# Mutating an antibody Fv against an eL8/eL30-family protein

The target was a ribosomal protein eL8/eL30/eS12/Gadd45 domain-containing protein from Eubacteriales. Its site was mostly helical, with hydrophobic side chains beside basic ones.

Target sequence: MSNVLSLLGFARKAGQLVPGETLCEQGIKRKKISLLIIATDLNESTKSKIITLCESEGVAYRVISDKTTLSNAIGKDNYGLFGVTNKKFSRALIEKIDAL

Starting Fv: VH: QVQLVQSGAEVKKPGSSVKVSCKASGGSSSIYTINWVRQAPGQGLEWMGGILLIFDLLNYAQKFQGRVTITADKSTSTAYMELSSLRSEDTAVYYCAREAFNVETANFYLDVWGQGTTVTVSS VL: QSVLTQPPSASGTPGQRVTISCSGSSSDIEDSYINWYQQLPGTAPKLLIYDNKKRPSGVPDRFSGSKSGTSASLAISGLQSEDEADYYCAAEDDSRNSDVFGGGIKLTVL

A model of the two together, with the target as the first chain:
């Protein structure tokens, strides 16, 4: 998990991460997001809506860790959705997540 | 312990370019971000840019955009910094440093430094 | 553009406590974590303090960091002659895409 969180921090510093529901929905619809990270404690109706959107747009998603842990790794508070925009980085991050 | 070993001193003419290497050795296999920081004689530290070696993710200081190129060779754990169109003001010691990250604070810091490479630009 | 401001010099005598300051905007200091680097004469910089107040292994506890408002401080207690060095504060700039250093402060031990 620590390697995954560190990668999210580096993605933010490199300008490759968008946090929050509004920006993530826009990024999914416009095919700008290659991987959506979803917090485990995101509201269930919001989680269902965003997963349906990812599936309809062909965007990969992973449900990992709580909002506090994910938000802290990028220097923010109270975000439940995190869009990774770089394709190569997203594939590497999926590999790390799936090895957990 | 991770160690960073840089290439040797260079003397260059104005208008040329210089390429400084930084080889990481020791420690466990991990994600490295290598940063470049320079220091002109009698002056302070100036951040130039950095690279996340595994993924070639680059971040450049705006001042050096267009003149600096940072690259990496993952097979040798070596980062490179090339500065083009050299001027006498580019005379400095060039340091590489490993960037560490604390996930609890989202803070970056430079925890390991190379020995420095002196680049002298003179006519 | 982010600016971290340090006085150019400070001095103290062996055994004293000295405080080295670093100031900036709210986004540069108050909302950021501050790192401190020591540069002994003729050597590379060395990480002294990170995350405002944490010491890496091998840094003596007579070095301490703190932050209040738009000011960060490095305190050195029990000042020793080998503490004569340049000291830099550093933070991620307000865009959070690059790093910025203070101008550095030359500490002289008299």
């Amino acid at each position: 998990m620590s390697n995954v969180l560190s990668l999210l921090g580096f993605a933010r510093k490199a300008g490759q991460l968008v946090p929050g529901e509004t920006l993530c929905e826009q990024g999914i619809k416009r095919k700008k997001i290659s991987l959506l990270i979803i917090a485990t404690d995101l509201n269930e109706s919001t989680k269902s809506k965003i997963i349906t959107l990812c599936e309809s747009e062909g965007v990969a998603y992973r449900v990992i860790s709580d909002k506090t842990t994910l938000s802290n790794a990028i220097g923010k508070d109270n975000y439940g959705l995190f869009g990774v925009t770089n394709k190569k980085f997203s594939r590497a991050l999926i590999e790390k997540i799936d090895a957990l | 312990q991770v160690q960073l070993v840089q290439s040797g001193a260079e003397v260059k003419k104005p208008g040329s370019s210089v390429k400084v290497s930084c080889k990481a050795s020791g420690g466990s296999s991990s994600i490295y971000t290598i940063n470049w920081v320079r220091q002109a004689p009698g002056q302070g530290l100036e951040w130039m840019g950095g690279i996340l070696l595994i993924f070639d993710l680059l971040n450049y200081a705006q001042k050096f955009q267009g003149r600096v190129t940072i690259t990496a060779d993952k097979s040798t754990s070596t980062a490179y910094m090339e500065l083009s169109s050299l001027r006498s003001e580019d005379t400095a010691v060039y340091y590489c440093a490993r960037e560490a990250f604390n996930v609890e604070t989202a803070n970056f810091y430079l925890d390991v430094w190379g020995q420095g490479t002196t680049v002298t630009v003179s006519s | 553009q982010s600016v971290l401001t340090q006085p150019p010099s400070a001095s103290g005598t062996p055994g004293q406590r000295v405080t080295i300051s670093c100031s900036g905007s709210s986004s540069d200091i108050e909302d950021s974590y501050i790192n401190w680097y020591q540069q002994l004469p003729g050597t590379a910089p060395k990480l002294l303090i990170y995350d405002n107040k944490k010491r890496p292994s091998g840094v003596p506890d007579r070095f301490s960091g703190s932050k209040s408002g738009t000011s960060a401080s490095l305190a050195i207690s029990g000042l020793q002659s080998e503490d004569e060095a340049d000291y830099y504060c550093a933070a991620e700039d307000d865009s959070r895409n690059s790093d910025v250093f203070g101008g550095g402060i030359k500490l002289t031990v008299l």

All structures and binding outcomes here came from a structure prediction model, and none was measured experimentally. Numbering is sequential along each chain. Antibody residues are labelled heavy or light.

Initially, the heavy loops covered target Leu7, Phe10 and Phe89, while heavy Glu99 and light Glu92 and Asp99 supplied salt bridges to the target's Arg12/Lys13 pair.

## 1. Heavy 57 and light 99

Heavy Leu57→Ser replaced a contact with target Phe89, and light Asp99→Glu lengthened a salt-bridge partner of target Lys13. Predicted binding was reduced, so the starting Fv remained the working design. The serine only grazed target Ala14 and the glutamate found no stable partner; either loss could have been responsible.

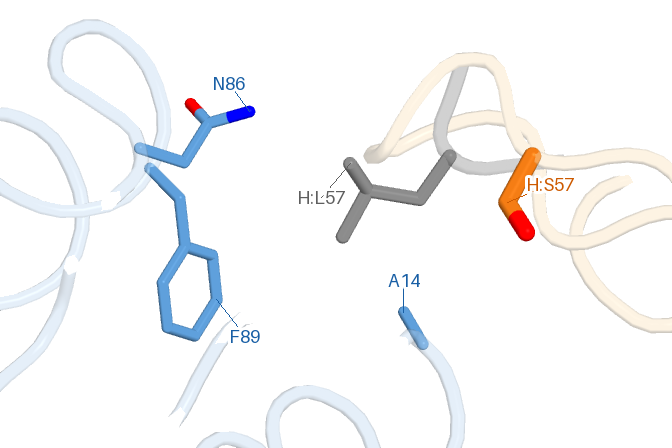
Heavy Leu57→Ser near target Ala14, Asn86 and Phe89, with the old side chain gray, the new one orange and target residues blue. These views use one predicted model apiece and draw its polar contacts as dashes; the discussion ignores those that don't recur across predictions.

## 2. Light 94 and 97

Light Asp94→Glu changed a residue without steady contacts, and light Asn97→Arg one that brushed target Arg12, Lys13 and Gly15. The modelled interface improved, and both were kept. The glutamate formed a salt bridge with target Arg12, plausibly through its extra reach, while the arginine rested against target Ala14.

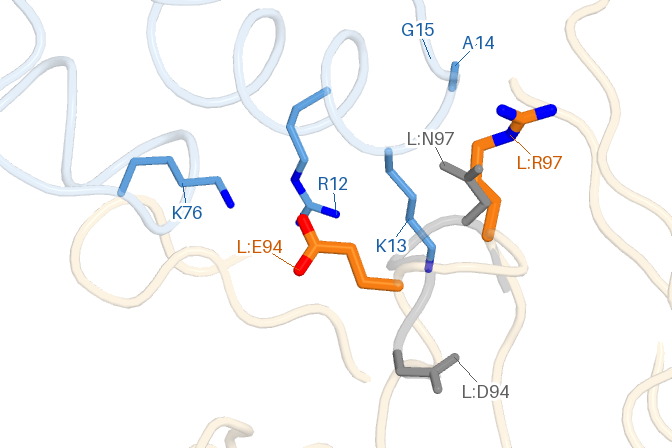
Light Asp94→Glu and Asn97→Arg with target Arg12, Lys13, Ala14 and Lys76.

## 3. Heavy 55 and 106

Heavy Phe55→Trp enlarged a ring touching target Leu7, Lys88, Phe89 and Ala92, while heavy Ala106→Glu replaced a contact with target Ile74. This variant substantially underperformed in silico. Tryptophan retained all but Lys88, and glutamate lay against target Asn72 and Gly75 instead. Light Arg96 also approached target Arg12, so charge repulsion may have contributed.

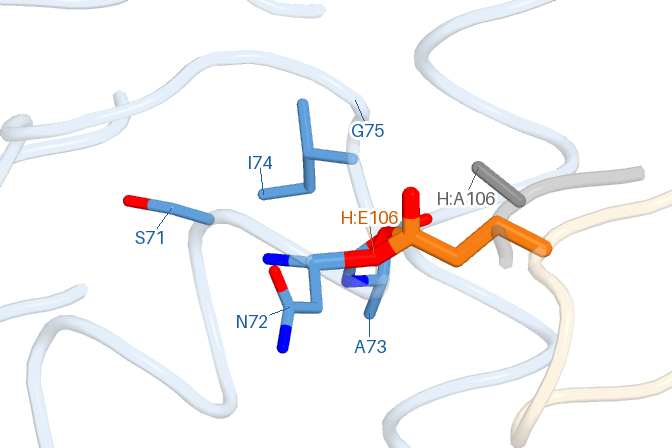
Heavy Ala106→Glu beside target Ser71 through Gly75.

## 4. Heavy 101 and 108

Heavy Phe101→Ser and Phe108→Gln removed rings that together covered target Ser6, Gly9, Phe10 and Lys13. The pair was predicted to impair binding severely. The antibody could not be placed reliably, suggesting that at least one position needed a hydrophobic side chain against this helix.

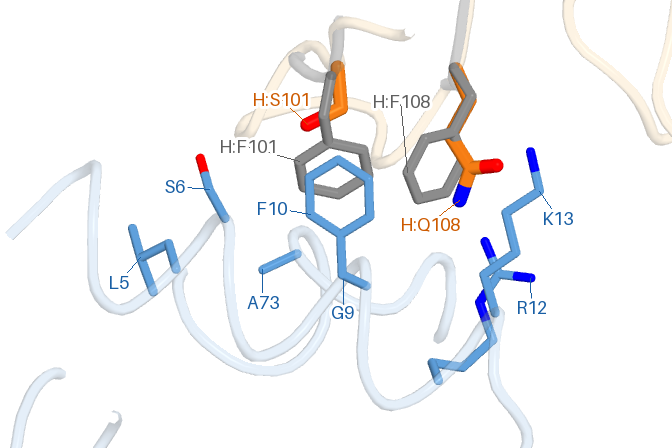
Heavy Phe101→Ser and Phe108→Gln, overlaid on the earlier pose, with target Ser6, Gly9, Phe10 and Lys13.

## 5. Heavy 101 and 104

Heavy Phe101→Tyr added a hydroxyl to the ring over target Ser6, Gly9 and Phe10; heavy Glu104→Pro replaced a marginal contact with target Asn72. Predicted binding was essentially unchanged, and neither was kept. Tyrosine preserved the packing and hydrogen-bonded to the target Ala73 backbone, while proline made no lasting contact. The added bond brought no evident net benefit.

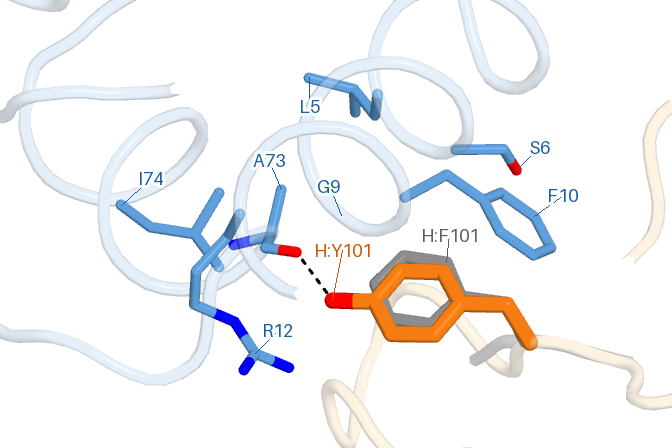
Heavy Phe101→Tyr with target Ser6, Gly9, Phe10 and Ala73.

## 6. Heavy 55 and 105

Heavy Phe55→Asp took the ring off target Leu7, Lys88, Phe89 and Ala92, and heavy Thr105→Val altered a residue skimming target Asn72. The variant performed about equally in silico and was set aside. Valine remained peripheral, while aspartate hydrogen-bonded to target Asn86 and formed a salt bridge with target Lys88, perhaps offsetting the lost packing.

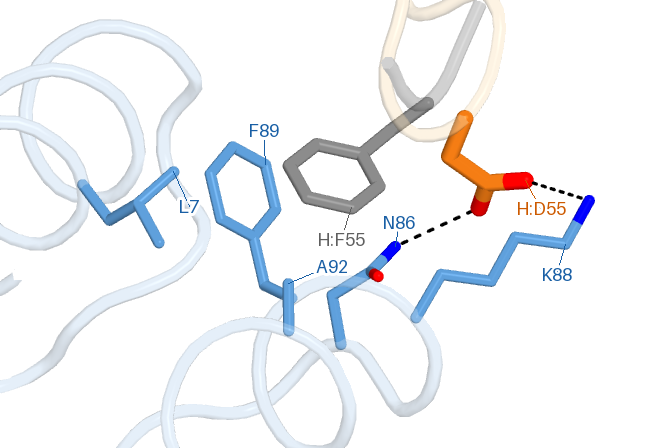
Heavy Phe55→Asp near target Asn86, Lys88 and Phe89.

## 7. Heavy 55 and 106

Heavy Phe55→Tyr modified that same ring, and heavy Ala106→Gly trimmed the residue touching target Ile74. Predicted binding improved, and both entered the working design. Tyrosine still covered target Leu7, Phe89 and Ala92, while glycine made a backbone-to-backbone hydrogen bond with target Asn72. Glycine's flexibility may have permitted that approach, though neither mutation was tested alone.

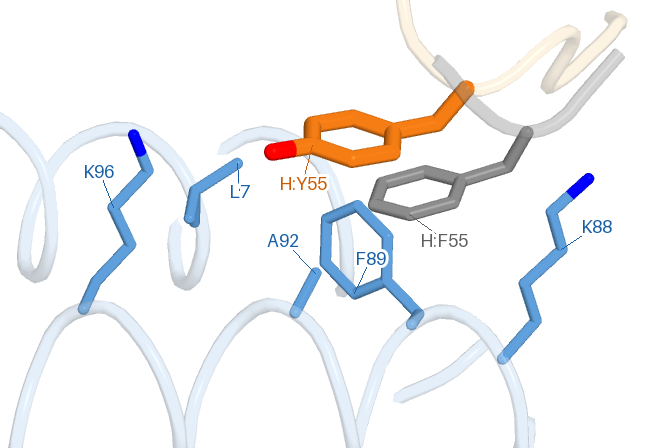
Heavy Phe55→Tyr with target Leu7, Phe89 and Ala92.

## 8. Heavy 57 and light 97

Heavy Leu57→Tyr replaced a side chain against target Ala14 and Phe89; light Arg97→Phe replaced one now hydrogen-bonded to the Ala14 backbone. The modelled interface deteriorated. Tyrosine bonded to that backbone but left Phe89, and phenylalanine lay along target Lys13 through Gly15. Heavy Asn59 also lost its bond to the Lys13 backbone, so the losses apparently outweighed the gains.

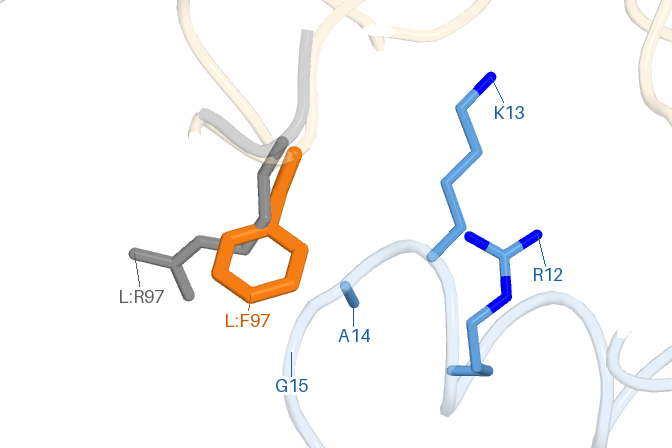
Light Arg97→Phe beside target Arg12 through Gly15.

## 9. Heavy 101

Heavy Phe101→Tyr returned alone, with the original ring now touching target Ser6, Gly9 and Ala73. It was predicted to impair binding. The bond to the Ala73 backbone reappeared, but heavy Ile31 lost target Asn3 and Phe10, and heavy Leu52 lost target Phe89. Accommodating the hydroxyl may have disturbed packing elsewhere.

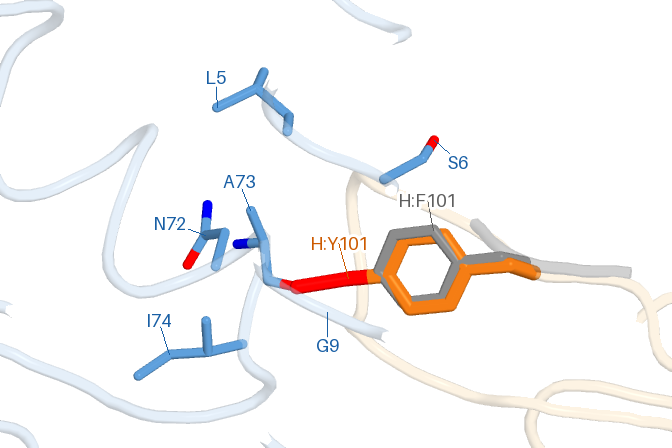
Heavy Phe101→Tyr with target Ser6, Gly9 and Ala73.

## 10. Heavy 101

Heavy Phe101→Leu exchanged the ring on target Ser6, Gly9 and Ala73 for a smaller hydrophobic group. This variant outperformed the working design in silico and replaced it. Leucine contacted target Ser6, Gly9 and Phe10, suggesting that its branched shape fitted the helix better.

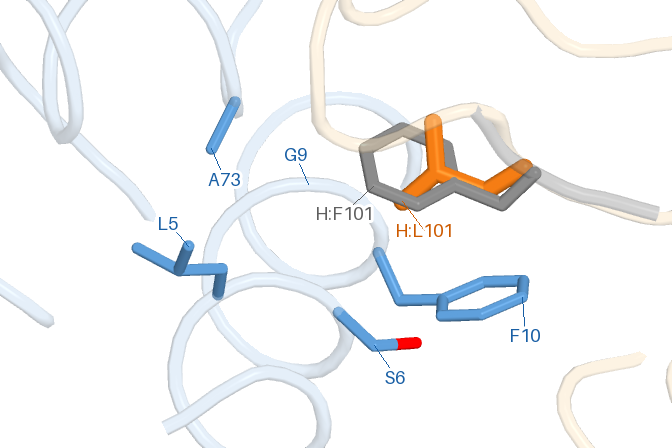
Heavy Phe101→Leu with target Ser6, Gly9, Phe10 and Ala73.

## 11. Heavy 101 and light 97

Heavy Leu101→Tyr put a ring back over target Ser6, Gly9 and Phe10, while light Arg97→Asn reverted the residue bonded to target Ala14. Predicted binding was sharply reduced. Tyrosine again bonded to target Ala73, but asparagine made only glancing contacts and heavy Leu52 left target Phe89. Both mutations may have contributed.

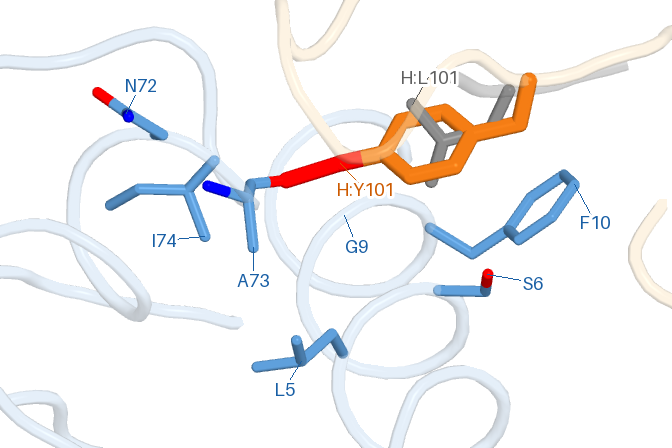
Heavy Leu101→Tyr near target Ser6, Gly9, Phe10 and Ala73.

## 12. Heavy 52 and 57

Heavy Leu52→Gly removed a side chain spanning target Phe10 and Phe89; heavy Leu57→Trp enlarged one touching target Ala14, Gln16 and Phe89. The modelled interface deteriorated markedly. The pose shifted, with glycine out of steady contact and tryptophan against target Lys13 and Ala14. Losing both leucines from the aromatic patch was the likely cost.

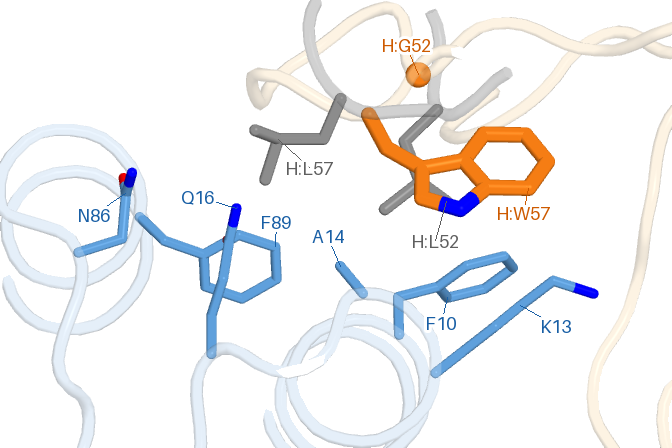
Heavy Leu52→Gly and Leu57→Trp with target Phe10, Lys13, Ala14 and Phe89.

## 13. Heavy 59

Heavy Asn59→Gln lengthened an amide hydrogen-bonded to the target Lys13 backbone. Predicted binding stayed about level, so asparagine remained. Glutamine kept the bond and added packing against target Lys13 and Ala14, suggesting that either amide could serve.

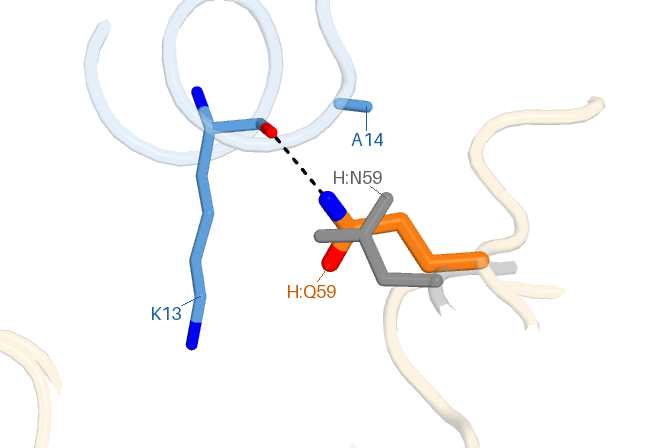
Heavy Asn59→Gln beside target Lys13 and Ala14.

## 14. Heavy 103 and 106

Heavy Val103→Leu and Gly106→Arg enlarged residues whose backbones bonded to target Ala73 and Asn72, respectively; valine also touched target Leu5 and Ser6. The variant underperformed badly in silico. Leucine reached target Ser2, and arginine hydrogen-bonded to target Ser71, Asn72 and Gly75. However, both backbone-to-backbone bonds vanished, as did the light Arg97 bond to target Ala14. The added bulk probably disturbed the loop's fit.

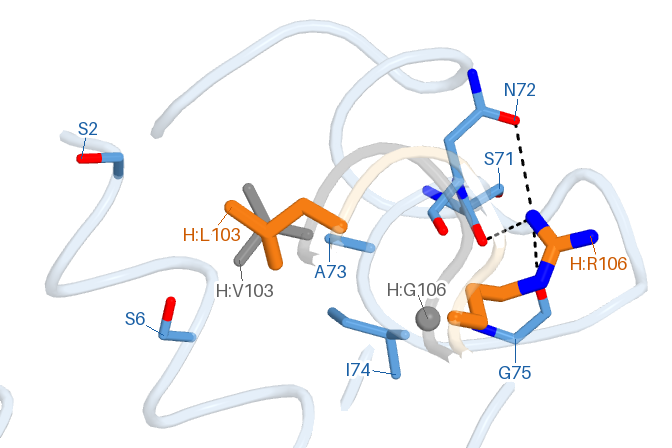
Heavy Val103→Leu and Gly106→Arg with target Ser2, Ser6 and Ser71 through Gly75.

## 15. Heavy 99 and 104

Heavy Glu99→Leu replaced a salt-bridge partner of target Lys13, and heavy Glu104→Ser changed a residue grazing target Asn72. Predicted binding was roughly unchanged, and neither was adopted. Serine stayed marginal, while leucine settled against target Phe10 and Lys13. Light Glu92 gained a salt bridge to Lys13, possibly compensating.

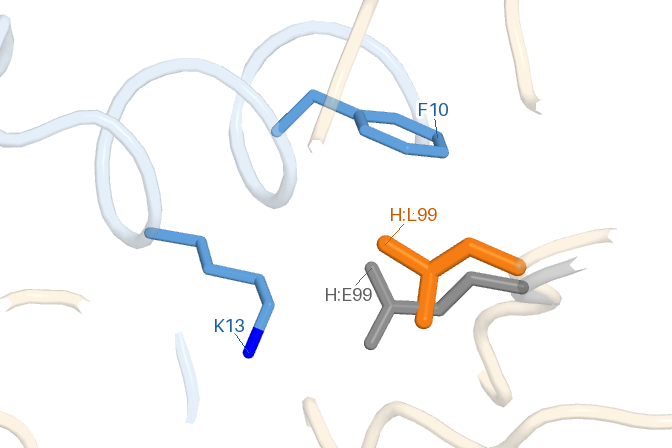
Heavy Glu99→Leu with target Phe10 and Lys13.

## The final design

Variant 10 was the best overall, carrying heavy Phe55→Tyr, Phe101→Leu and Ala106→Gly with light Asp94→Glu and Asn97→Arg. It far outperformed the starting Fv in silico, with a confidently modelled interface.

Final Fv: VH: QVQLVQSGAEVKKPGSSVKVSCKASGGSSSIYTINWVRQAPGQGLEWMGGILLIYDLLNYAQKFQGRVTITADKSTSTAYMELSSLRSEDTAVYYCAREALNVETGNFYLDVWGQGTTVTVSS VL: QSVLTQPPSASGTPGQRVTISCSGSSSDIEDSYINWYQQLPGTAPKLLIYDNKKRPSGVPDRFSGSKSGTSASLAISGLQSEDEADYYCAAEDESRRSDVFGGGIKLTVL

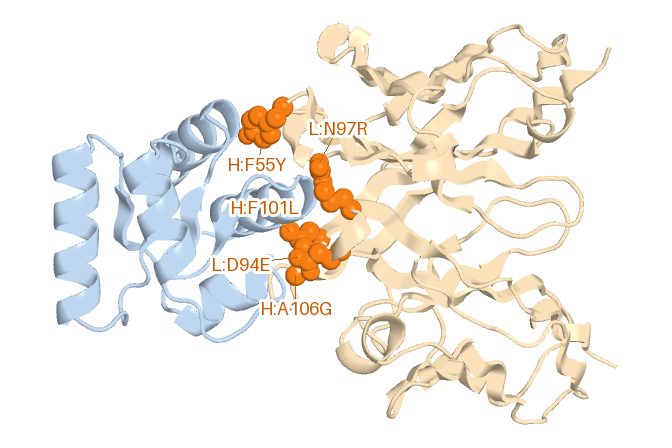
The final complex, with the target pale blue, the antibody pale orange and side chains differing from the start as orange spheres.

## What this target wants from a binder

The predictions favored hydrophobic cover around target Phe10 and Phe89, supplied by heavy Thr33, Leu52, Tyr55, Leu57, Leu101 and Phe108. Single mutations at heavy 101 put leucine above phenylalanine and tyrosine below it. Heavy 55 also tolerated an aspartate paired with target Lys88.

Around the basic residues, the favored design used acids: light Glu92 and Glu94 at target Arg12, with Glu94 also reaching target Lys76, and heavy Glu99 and light Asp99 at target Lys13, although heavy 99 accepted leucine. Heavy Asn59 and light Arg97 donated hydrogen bonds to the nearby target backbone, while compact heavy Val103 and Gly106 paired backbones with target Ala73 and Asn72.

Mostly through paired mutations, the predictions argued against stripping the central hydrophobic side chains, placing large aromatics at heavy 57, or putting long charged residues at heavy 106. Extra hydrogen bonds did not reliably improve predicted binding when existing packing or backbone pairing was lost.